# Engineering a nanobody against Ruminococcus ThiS

The starting design was a 120-residue nanobody modeled against the strands and neighboring loops of ThiS, a sulfur carrier protein from Ruminococcus.

Target sequence: MQVNGVSIPLEKPQTLLEFLNEKGYNLHRIAVERNEKIEAKEDYATIILQDSDVIEIVSFMGGGAC

Starting nanobody: QVQLVESGGGLVQPGGSLRLSCAASGFTISNYHMTWVRQAPGKGPEWIAVIFRRGSIYRTDSTKGRFTISRDNAKNTLYLQMTSLKPEDTALYYCAKLDSIDHRGHSMYRGPGTQVTVSS

Backbone model:
């Protein structure tokens, strides 16, 4: 599985929600593109990650630019 | 050298429309996630929309679908189409290039911004 261009092995079956929580993302401040499709936040719990998945995650940083 | 230059701002009446442009140089915009951010006086920055490098678009709920991000890769230019403008949309609008630095975050390079003022 690729996340932001980094290869990350799936050692166990897990949902997108479980993965995002395990990695410590703030779910209110991210956008997720999975396989060239924006995934809605309500779908995170039902999406089962696969080894072939290509995931891009953008995190919205408040006030810290410059 | 990386450069972003926003334009298209100005004074507009409530209910009006504007299209903001962000001309990029020193990099190819289709290789990066690109975003629009606004900052009103006395407020923190507010994310509006992201176009992912592969073309997928995420919009925040804050504008209730009135604003549309797009790009023209041939012109290396990012756009924000704004409609049904309201006085609360008055802010400095800027574009930014997002560089992925790890799985959790991005560095942001922003332009100087263009002022949008919505007033009668």
């Amino acid at each position: 599985m690729q996340v932001n261009g980094v290869s990350i092995p799936l050692e166990k079956p897990q949902t997108l929600l479980e993965f995002l929580n395990e990695k410590g993302y703030n779910l209110h401040r991210i956008a997720v593109e999975r396989n060239e499709k924006i995934e809605a936040k309500e779908d995170y719990a039902t999406i089962i990650l696969q080894d072939s998945d290509v995931i891009e995650i953008v995190s919205f940083m408040g006030g810290g630019a410059c | 050298q990386v450069q972003l230059v926003e334009s298209g701002g100005g004074l507009v009446q409530p209910g009006g429309s504007l299209r903001l442009s962000c001309a990029a140089s020193g990099f190819t915009i289709s290789n990066y996630h690109m975003t629009w951010v606004r900052q009103a006086p006395g407020k923190g920055p507010e994310w509006i929309a992201v176009i992912f490098r592969r073309g997928s678009i995420y919009r925040t709920d804050s504008t209730k679908g009135r604003f549309t991000i797009s790009r023209d890769n041939a012109k290396n230019t990012l756009y924000l189409q704004m409609t049904s403008l309201k006085p609360e949309d008055t802010a400095l609008y800027y574009c930014a290039k997002l560089d992925s630095i790890d799985h959790r975050g991005h560095s942001m390079y922003r332009g100087p911004g263009t002022q949008v003022t919505v007033s009668s």

Residues are numbered sequentially along each chain, without an antibody numbering scheme. In the binder's CDR2 loop, Phe52 lay across target Ala31, Glu33, Ile38, Glu56 and Val58, while binder Arg53 and Arg54 formed salt bridges with target Glu56 and Glu36, respectively. Binder His33, Val50, Leu98 and His106 gathered around target Val58, and the framework's Trp47 rested on target Phe60. CDR3 also reached target Asn4, Gly24 and Tyr25.

All structures, and all judgments of whether binding rose, fell or held, were computed rather than measured. Each mutant was made from the best design so far, and its mutations were kept only if it improved on that design.

## His33 to Ser, Ser56 to Ala and Ser107 to Pro

Binder His33 hydrogen-bonded to target Glu56, and binder Ser56 to target Glu33 and the Glu36 backbone. The binder's Ser107 had no lasting partner. When these mutations were introduced into the starting design, predicted binding declined. The hydrogen bonds vanished, and binder Ser33 only grazed target Val58. Either loss may have contributed.

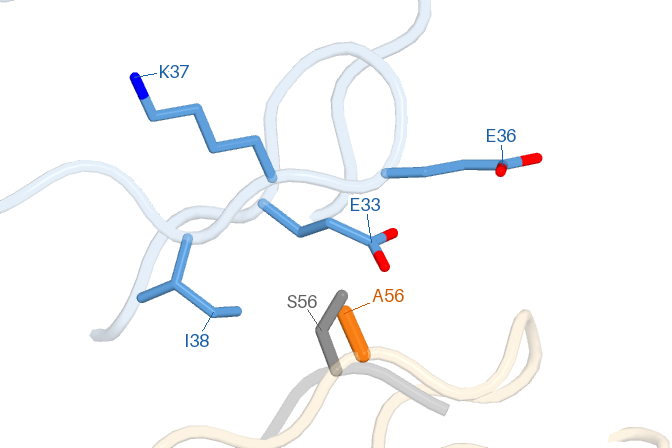
Ser56 to Ala beside target Glu33, Glu36 and Ile38, with the old side chain gray, the new one orange and target residues blue. Each close-up shows one of several predicted models, with close polar atoms joined by dashes; the text counts only contacts that most of the models share.

## Phe52 to Val

Binder Phe52 covered target Ala31, Glu33, Ile38, Glu56 and Val58. Modeling suggested that valine greatly loosened binding relative to the starting design. No reliable pose emerged, probably because a short, branched side chain cannot span the surface covered by the ring.

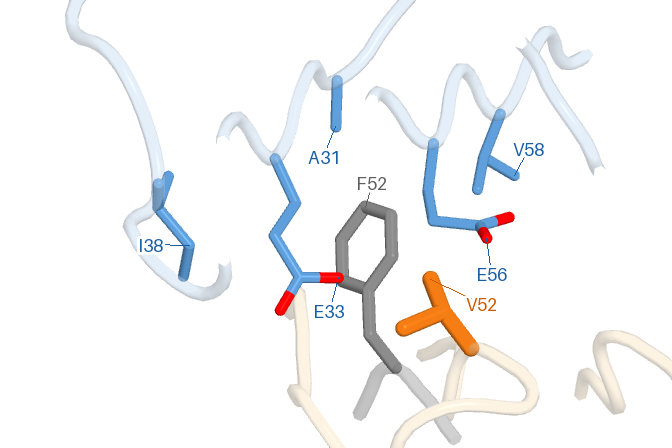
Phe52 to Val among target Ala31, Glu33, Ile38, Glu56 and Val58.

## Phe52 to Tyr, Arg54 to Tyr and Tyr58 to Pro

Binder Phe52 and Tyr58 shared target Ala31 and Ile38, while binder Arg54 paired with target Glu36. Carrying these mutations, the binder formed a far weaker predicted interaction than the starting design. Its placement was uncertain. A buried hydroxyl, a lost charge or a backbone strained by proline could each be responsible.

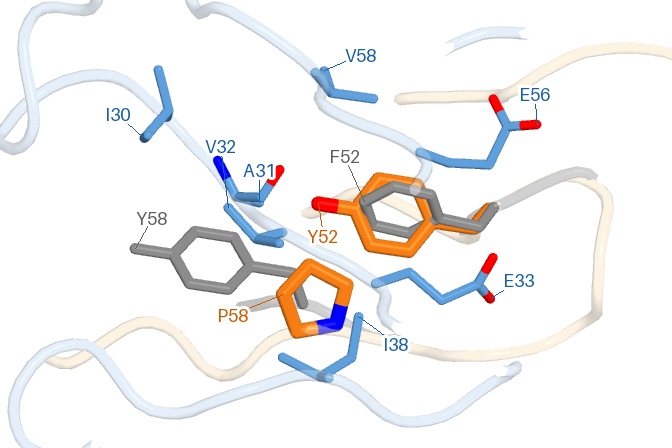
Phe52 to Tyr and Tyr58 to Pro, overlaid on the earlier pose near target Ala31, Glu33 and Ile38.

## Phe52 to Lys, Arg104 to Phe and Met108 to Ile

Binder Phe52 occupied the central patch, binder Arg104 met target Gly24 and Tyr25, and binder Met108 brushed target Ala65. With these mutations in the starting design, predicted binding fell sharply. No convincing complex formed. Lysine plausibly substituted poorly for a flat, nonpolar ring, although its effect was not isolated.

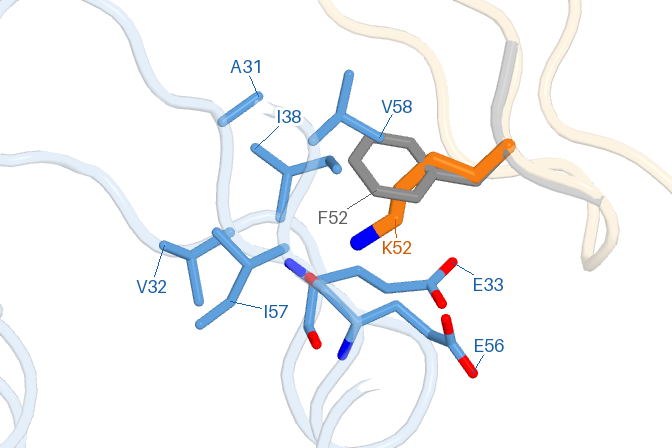
Phe52 to Lys, overlaid on the earlier pose near target Glu33, Ile38, Glu56 and Val58.

## Val50 to Tyr, Arg54 to Asn and Tyr58 to Asn

Binder Val50 touched target Val58, binder Arg54 paired with target Glu36, and binder Tyr58 lay on target Ala31 and Ile38. The model indicated much looser binding than for the starting design. With no dependable pose, crowding at position 50 and lost contacts at the other two remained possible causes.

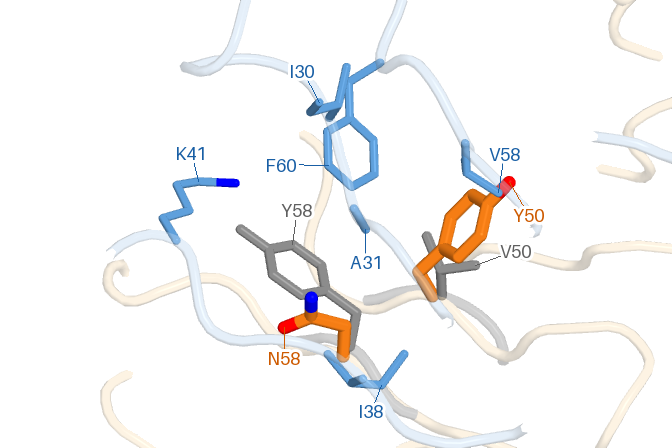
Tyr58 to Asn and Val50 to Tyr, overlaid on the earlier pose near target Ala31, Ile38, Val58 and Phe60.

## Phe52 to Gly

The binder's Phe52 ring bridged target Ile38 and Val58. Carrying glycine there, the binder was predicted to interact far more weakly than the starting design. It could not be placed reliably, presumably because removing the side chain hollowed out the interface.

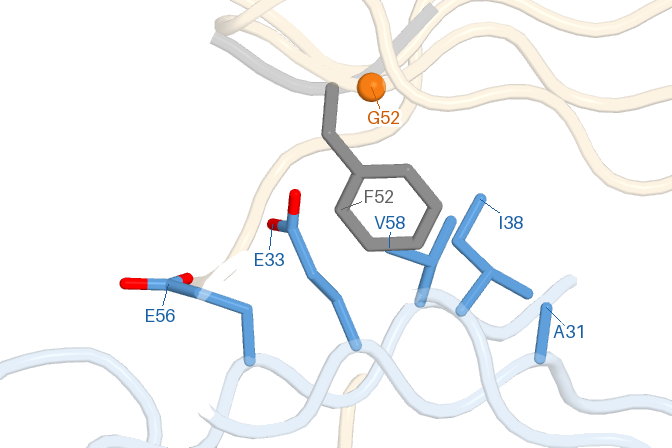
Phe52 to Gly among target Ala31, Glu33, Ile38, Glu56 and Val58.

## Ser56 to Tyr

Binder Ser56 sat against target Glu33 and Ile38, hydrogen-bonding to Glu33 and the Glu36 backbone. When tyrosine was introduced into the starting design, predicted binding dropped steeply. No clear pose remained, suggesting that this corner had too little room for a ring.

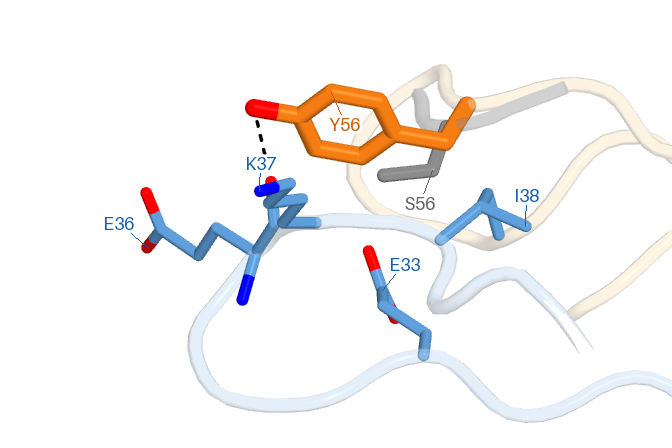
Ser56 to Tyr beside target Glu33, Glu36, Lys37 and Ile38.

## Tyr58 to Asn

Binder Tyr58 leaned on target Ala31 and Ile38. Modeling suggested that asparagine alone greatly loosened binding relative to the starting design. The complex was poorly defined. A small, polar amide probably could not cover these nonpolar side chains as the ring had.

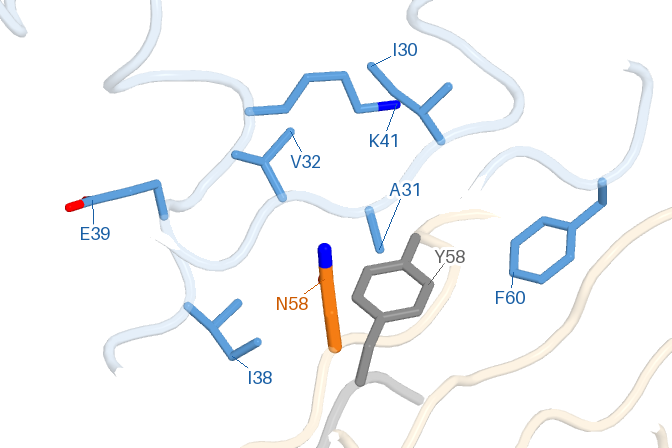
Tyr58 to Asn near target Ala31, Ile38 and Phe60.

## Arg54 to Asn, Ile57 to Arg and Arg104 to Lys

Binder Arg54 paired with target Glu36, binder Ile57 skimmed target Ile38, and binder Arg104 contacted target Tyr25 and the Gly24 backbone. This mutant's computed interaction was far weaker than the starting design's. No trustworthy pose was available to explain why, though losing the original arginine contacts may have mattered.

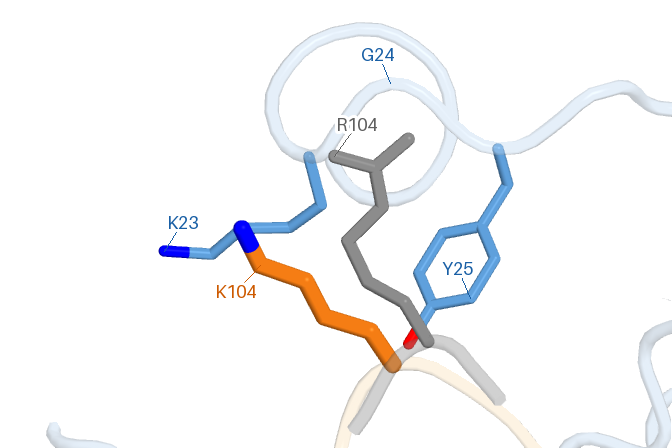
Arg104 to Lys beside target Lys23, Gly24 and Tyr25.

## His106 to Gln

Binder His106, in CDR3, rested on target Val58. When glutamine was introduced into the starting design, predicted binding improved greatly. Gln106 lay against target Ser59 and hydrogen-bonded to its backbone, while binder Thr60 gained contact with target Phe60. The flexible amide likely reached a backbone group that the rigid ring could not. This mutant became the best design so far.

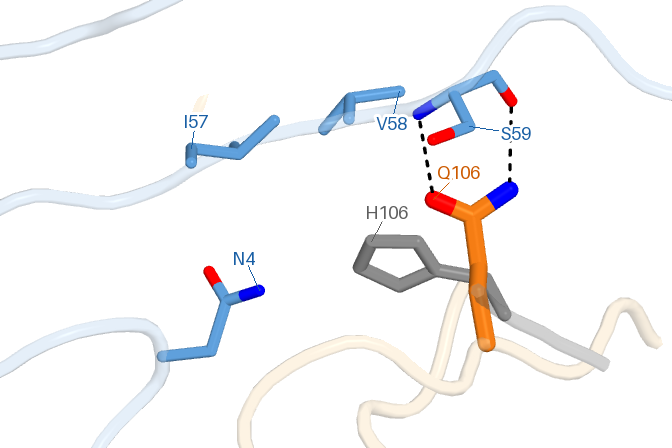
His106 to Gln near target Asn4, Ile57, Val58 and Ser59.

## Ser107 to Gln

Binder Ser107 made no persistent contact with the target. The modeled complex suggested that glutamine left binding about level with the best design so far. Gln107 merely brushed target Met61, apparently too lightly to matter, and serine was retained.

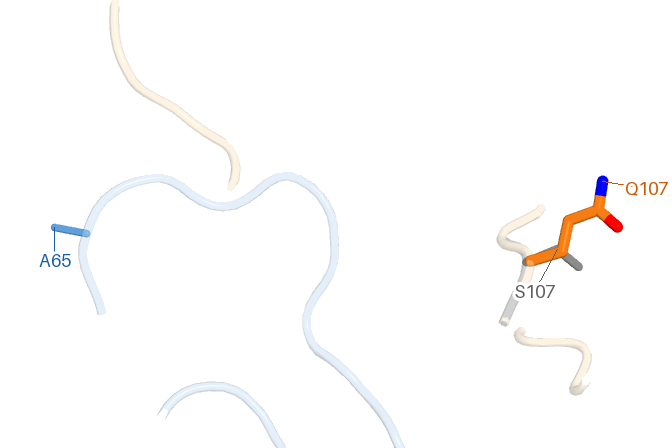
Ser107 to Gln, shown with target Ala65.

## Ser56 to Ala, Ser100 to Phe and Ile101 to Asp

Binder Ser56 hydrogen-bonded to target Glu33 and Glu36, binder Ser100 grazed target Asn4, and binder Ile101 had no regular partner. Carrying these mutations, the binder formed a stronger predicted interaction than the best design so far.

Phe100 packed against target Asn4, and binder Tyr109 met target Cys66, while Asp101 stayed unengaged. The added packing may have outweighed the hydrogen bonds lost at binder positions 56 and 103, but no single mutation could be credited. All three were carried forward.

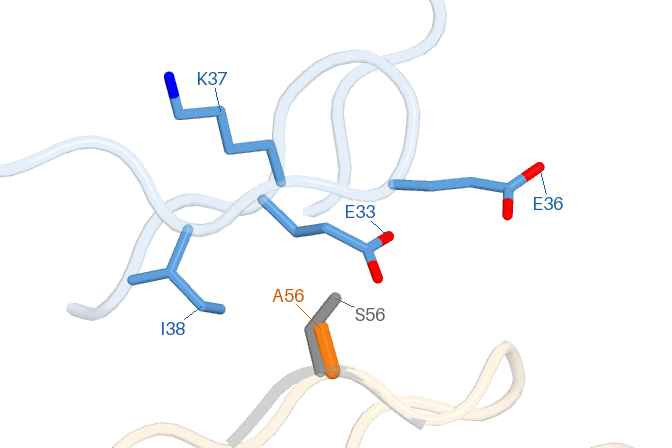
Ser56 to Ala beside target Glu33, Glu36, Lys37 and Ile38.

## His33 to Ile, Phe100 to Tyr and Gly105 to His

Binder His33 hydrogen-bonded to target Glu56, binder Phe100 covered target Asn4, and binder Gly105 had no stable contact. When these mutations entered the best design so far, predicted binding held roughly steady. Ile33 kept the packing against target Glu56 and Val58 without the hydrogen bond, while Tyr100 bonded to the backbone of target Ile57. Gains and losses may have canceled, and the mutant was set aside.

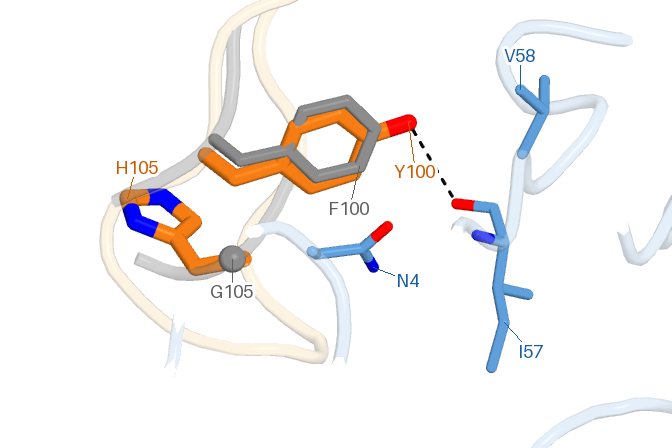
Phe100 to Tyr and Gly105 to His near target Asn4, Ile57 and Val58.

## Phe52 to Val, Arg54 to Asp and Ala56 to Val

Binder Phe52 and Ala56 both touched target Glu33 and Ile38, and binder Arg54 now paired with that same glutamate. Modeling suggested far looser binding than for the best design so far. No credible pose emerged. Val52 had already been damaging alone, and aspartate may have added repulsion from the target's glutamates.

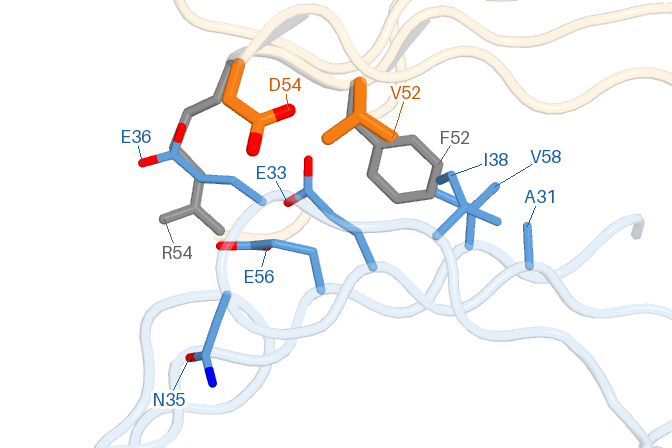
Phe52 to Val and Arg54 to Asp, overlaid on the earlier pose near target Glu33, Glu36, Ile38 and Glu56.

## Phe100 to His, Gln106 to Ser and Met108 to Glu

Binder Phe100 touched target Asn4, binder Gln106 engaged target Val58 and Ser59, and binder Met108 lay on target Gly63. Carrying these mutations, the binder formed a much weaker predicted interaction than the best design so far. The pose moved. Ser106 still bonded to the backbone of target Ser59, but His100 disengaged and Glu108 scarcely reached target Phe60. Hydrogen bonding apparently did not compensate for lost packing.

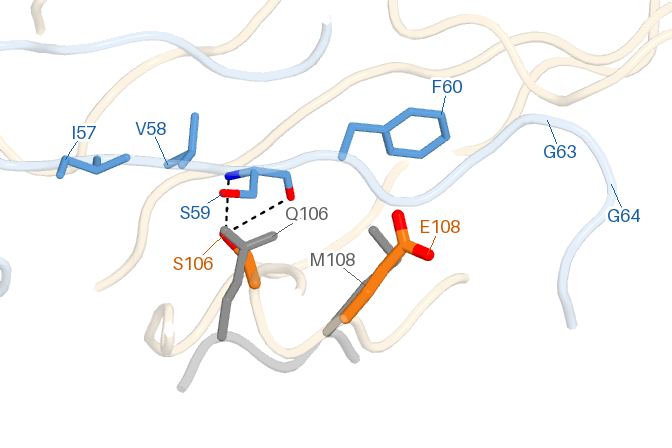
Gln106 to Ser and Met108 to Glu near target Val58, Ser59, Phe60 and Gly63.

## His33 to Ile, Tyr58 to His and His103 to Tyr

Binder His33 contacted target Glu56 and Val58, and binder Tyr58 touched target Ala31, Ile38 and Phe60. The binder's His103 by now lacked a consistent partner. When these mutations were introduced into the best design so far, predicted binding improved.

Tyr103 settled against target Val3, Val6, Ile8 and Lys23, with its backbone bonded to target Asn4. His58 kept a ring against target Ala31 and Phe60 and bonded to the backbone of target Cys66, while Ile33 preserved the earlier packing. Covering a largely nonpolar patch with tyrosine plausibly helped, although the contributions were not separated. All three mutations were kept.

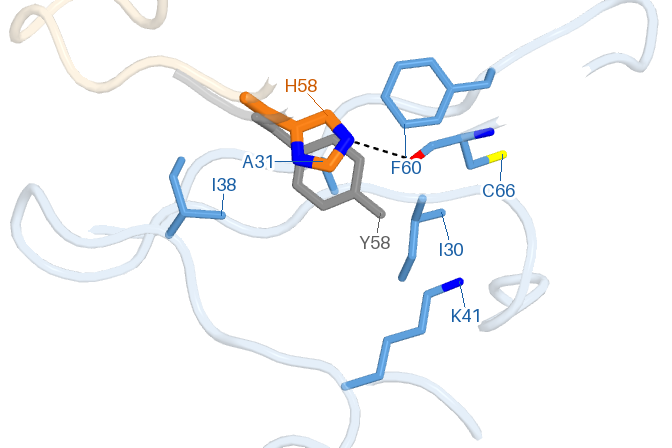
Tyr58 to His near target Ala31, Ile38, Phe60 and Cys66.

## Phe52 to Val, Arg59 to His and Leu98 to Lys

Binder Phe52 and Leu98 both pressed on target Val58, while binder Arg59 just reached target Cys66. The model indicated that these mutations greatly loosened binding relative to the best design so far. The binder's position was unresolved. Losing Phe52 may have sufficed, and a charge beside the target's valine could have compounded the loss.

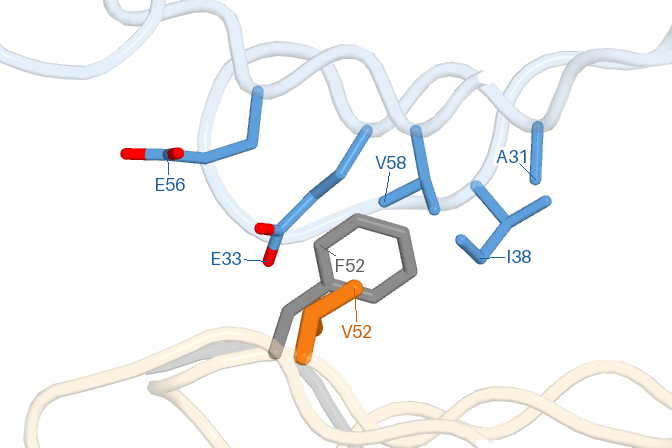
Phe52 to Val among target Ala31, Glu33, Ile38, Glu56 and Val58.

## Ile33 to Trp, Ala56 to Lys and Tyr103 to Trp

Binder Ile33 touched target Glu56 and Val58, binder Ala56 met target Ile38, and binder Tyr103 covered the patch around target Val6. Carrying these mutations, the binder formed a far weaker predicted interaction than the best design so far.

Trp33 hydrogen-bonded to target Glu56, and Trp103 additionally reached target Phe19 and Tyr25, so the local contacts did not explain the decline. The added bulk may have displaced the binder: its pose changed, and its Trp47 and Arg53 lost hydrogen bonds to target Met61 and Glu56, respectively.

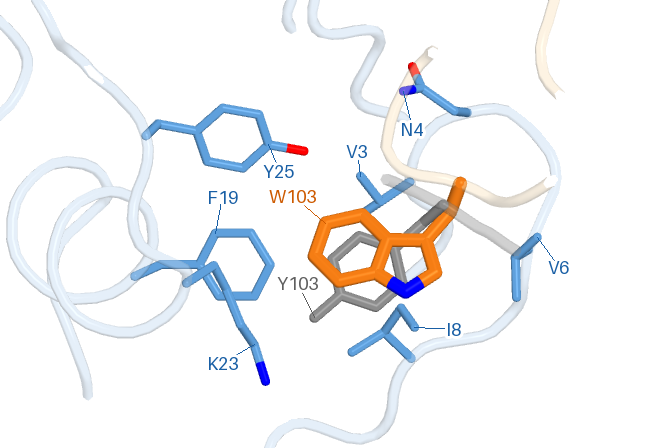
Tyr103 to Trp among target Val3, Val6, Ile8, Phe19, Lys23 and Tyr25.

## The final design and what ThiS favors

The best design overall carried His33 to Ile, Ser56 to Ala, Tyr58 to His, Ser100 to Phe, Ile101 to Asp, His103 to Tyr and His106 to Gln. Its interface was modeled with confidence, and its predicted binding far exceeded that of the start.

Final sequence: QVQLVESGGGLVQPGGSLRLSCAASGFTISNYIMTWVRQAPGKGPEWIAVIFRRGAIHRTDSTKGRFTISRDNAKNTLYLQMTSLKPEDTALYYCAKLDFDDYRGQSMYRGPGTQVTVSS

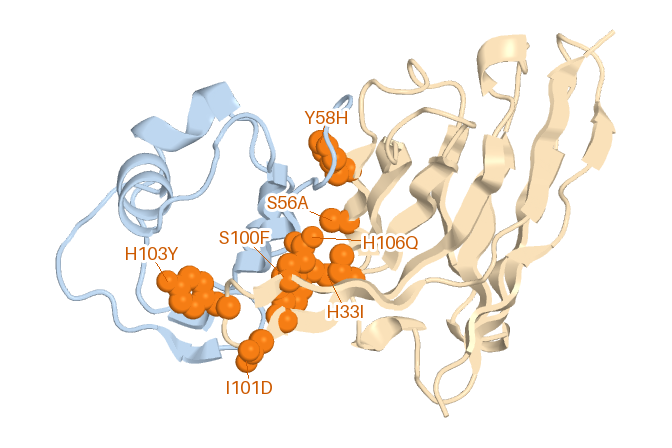
The final complex, with the target pale blue, the binder pale orange and side chains that differ from the start as orange spheres.

The predictions favored a nonpolar core around target Val58 and Phe60, supplied by binder Ile33, Trp47, Val50, Phe52 and Leu98. Single mutations gave the clearest support to three binder features: phenylalanine at 52, a ring at 58, and glutamine at 106 reaching the backbone of target Ser59.

Less directly, they favored a small residue at binder position 56, aromatic residues at 100 and 103 against the target's N-terminal region, and retaining binder Arg53 and Arg54 near the target's glutamates. They argued against replacing Phe52, placing bulk at 56, putting asparagine at 58, or enlarging several interface side chains at once, even where that added contacts.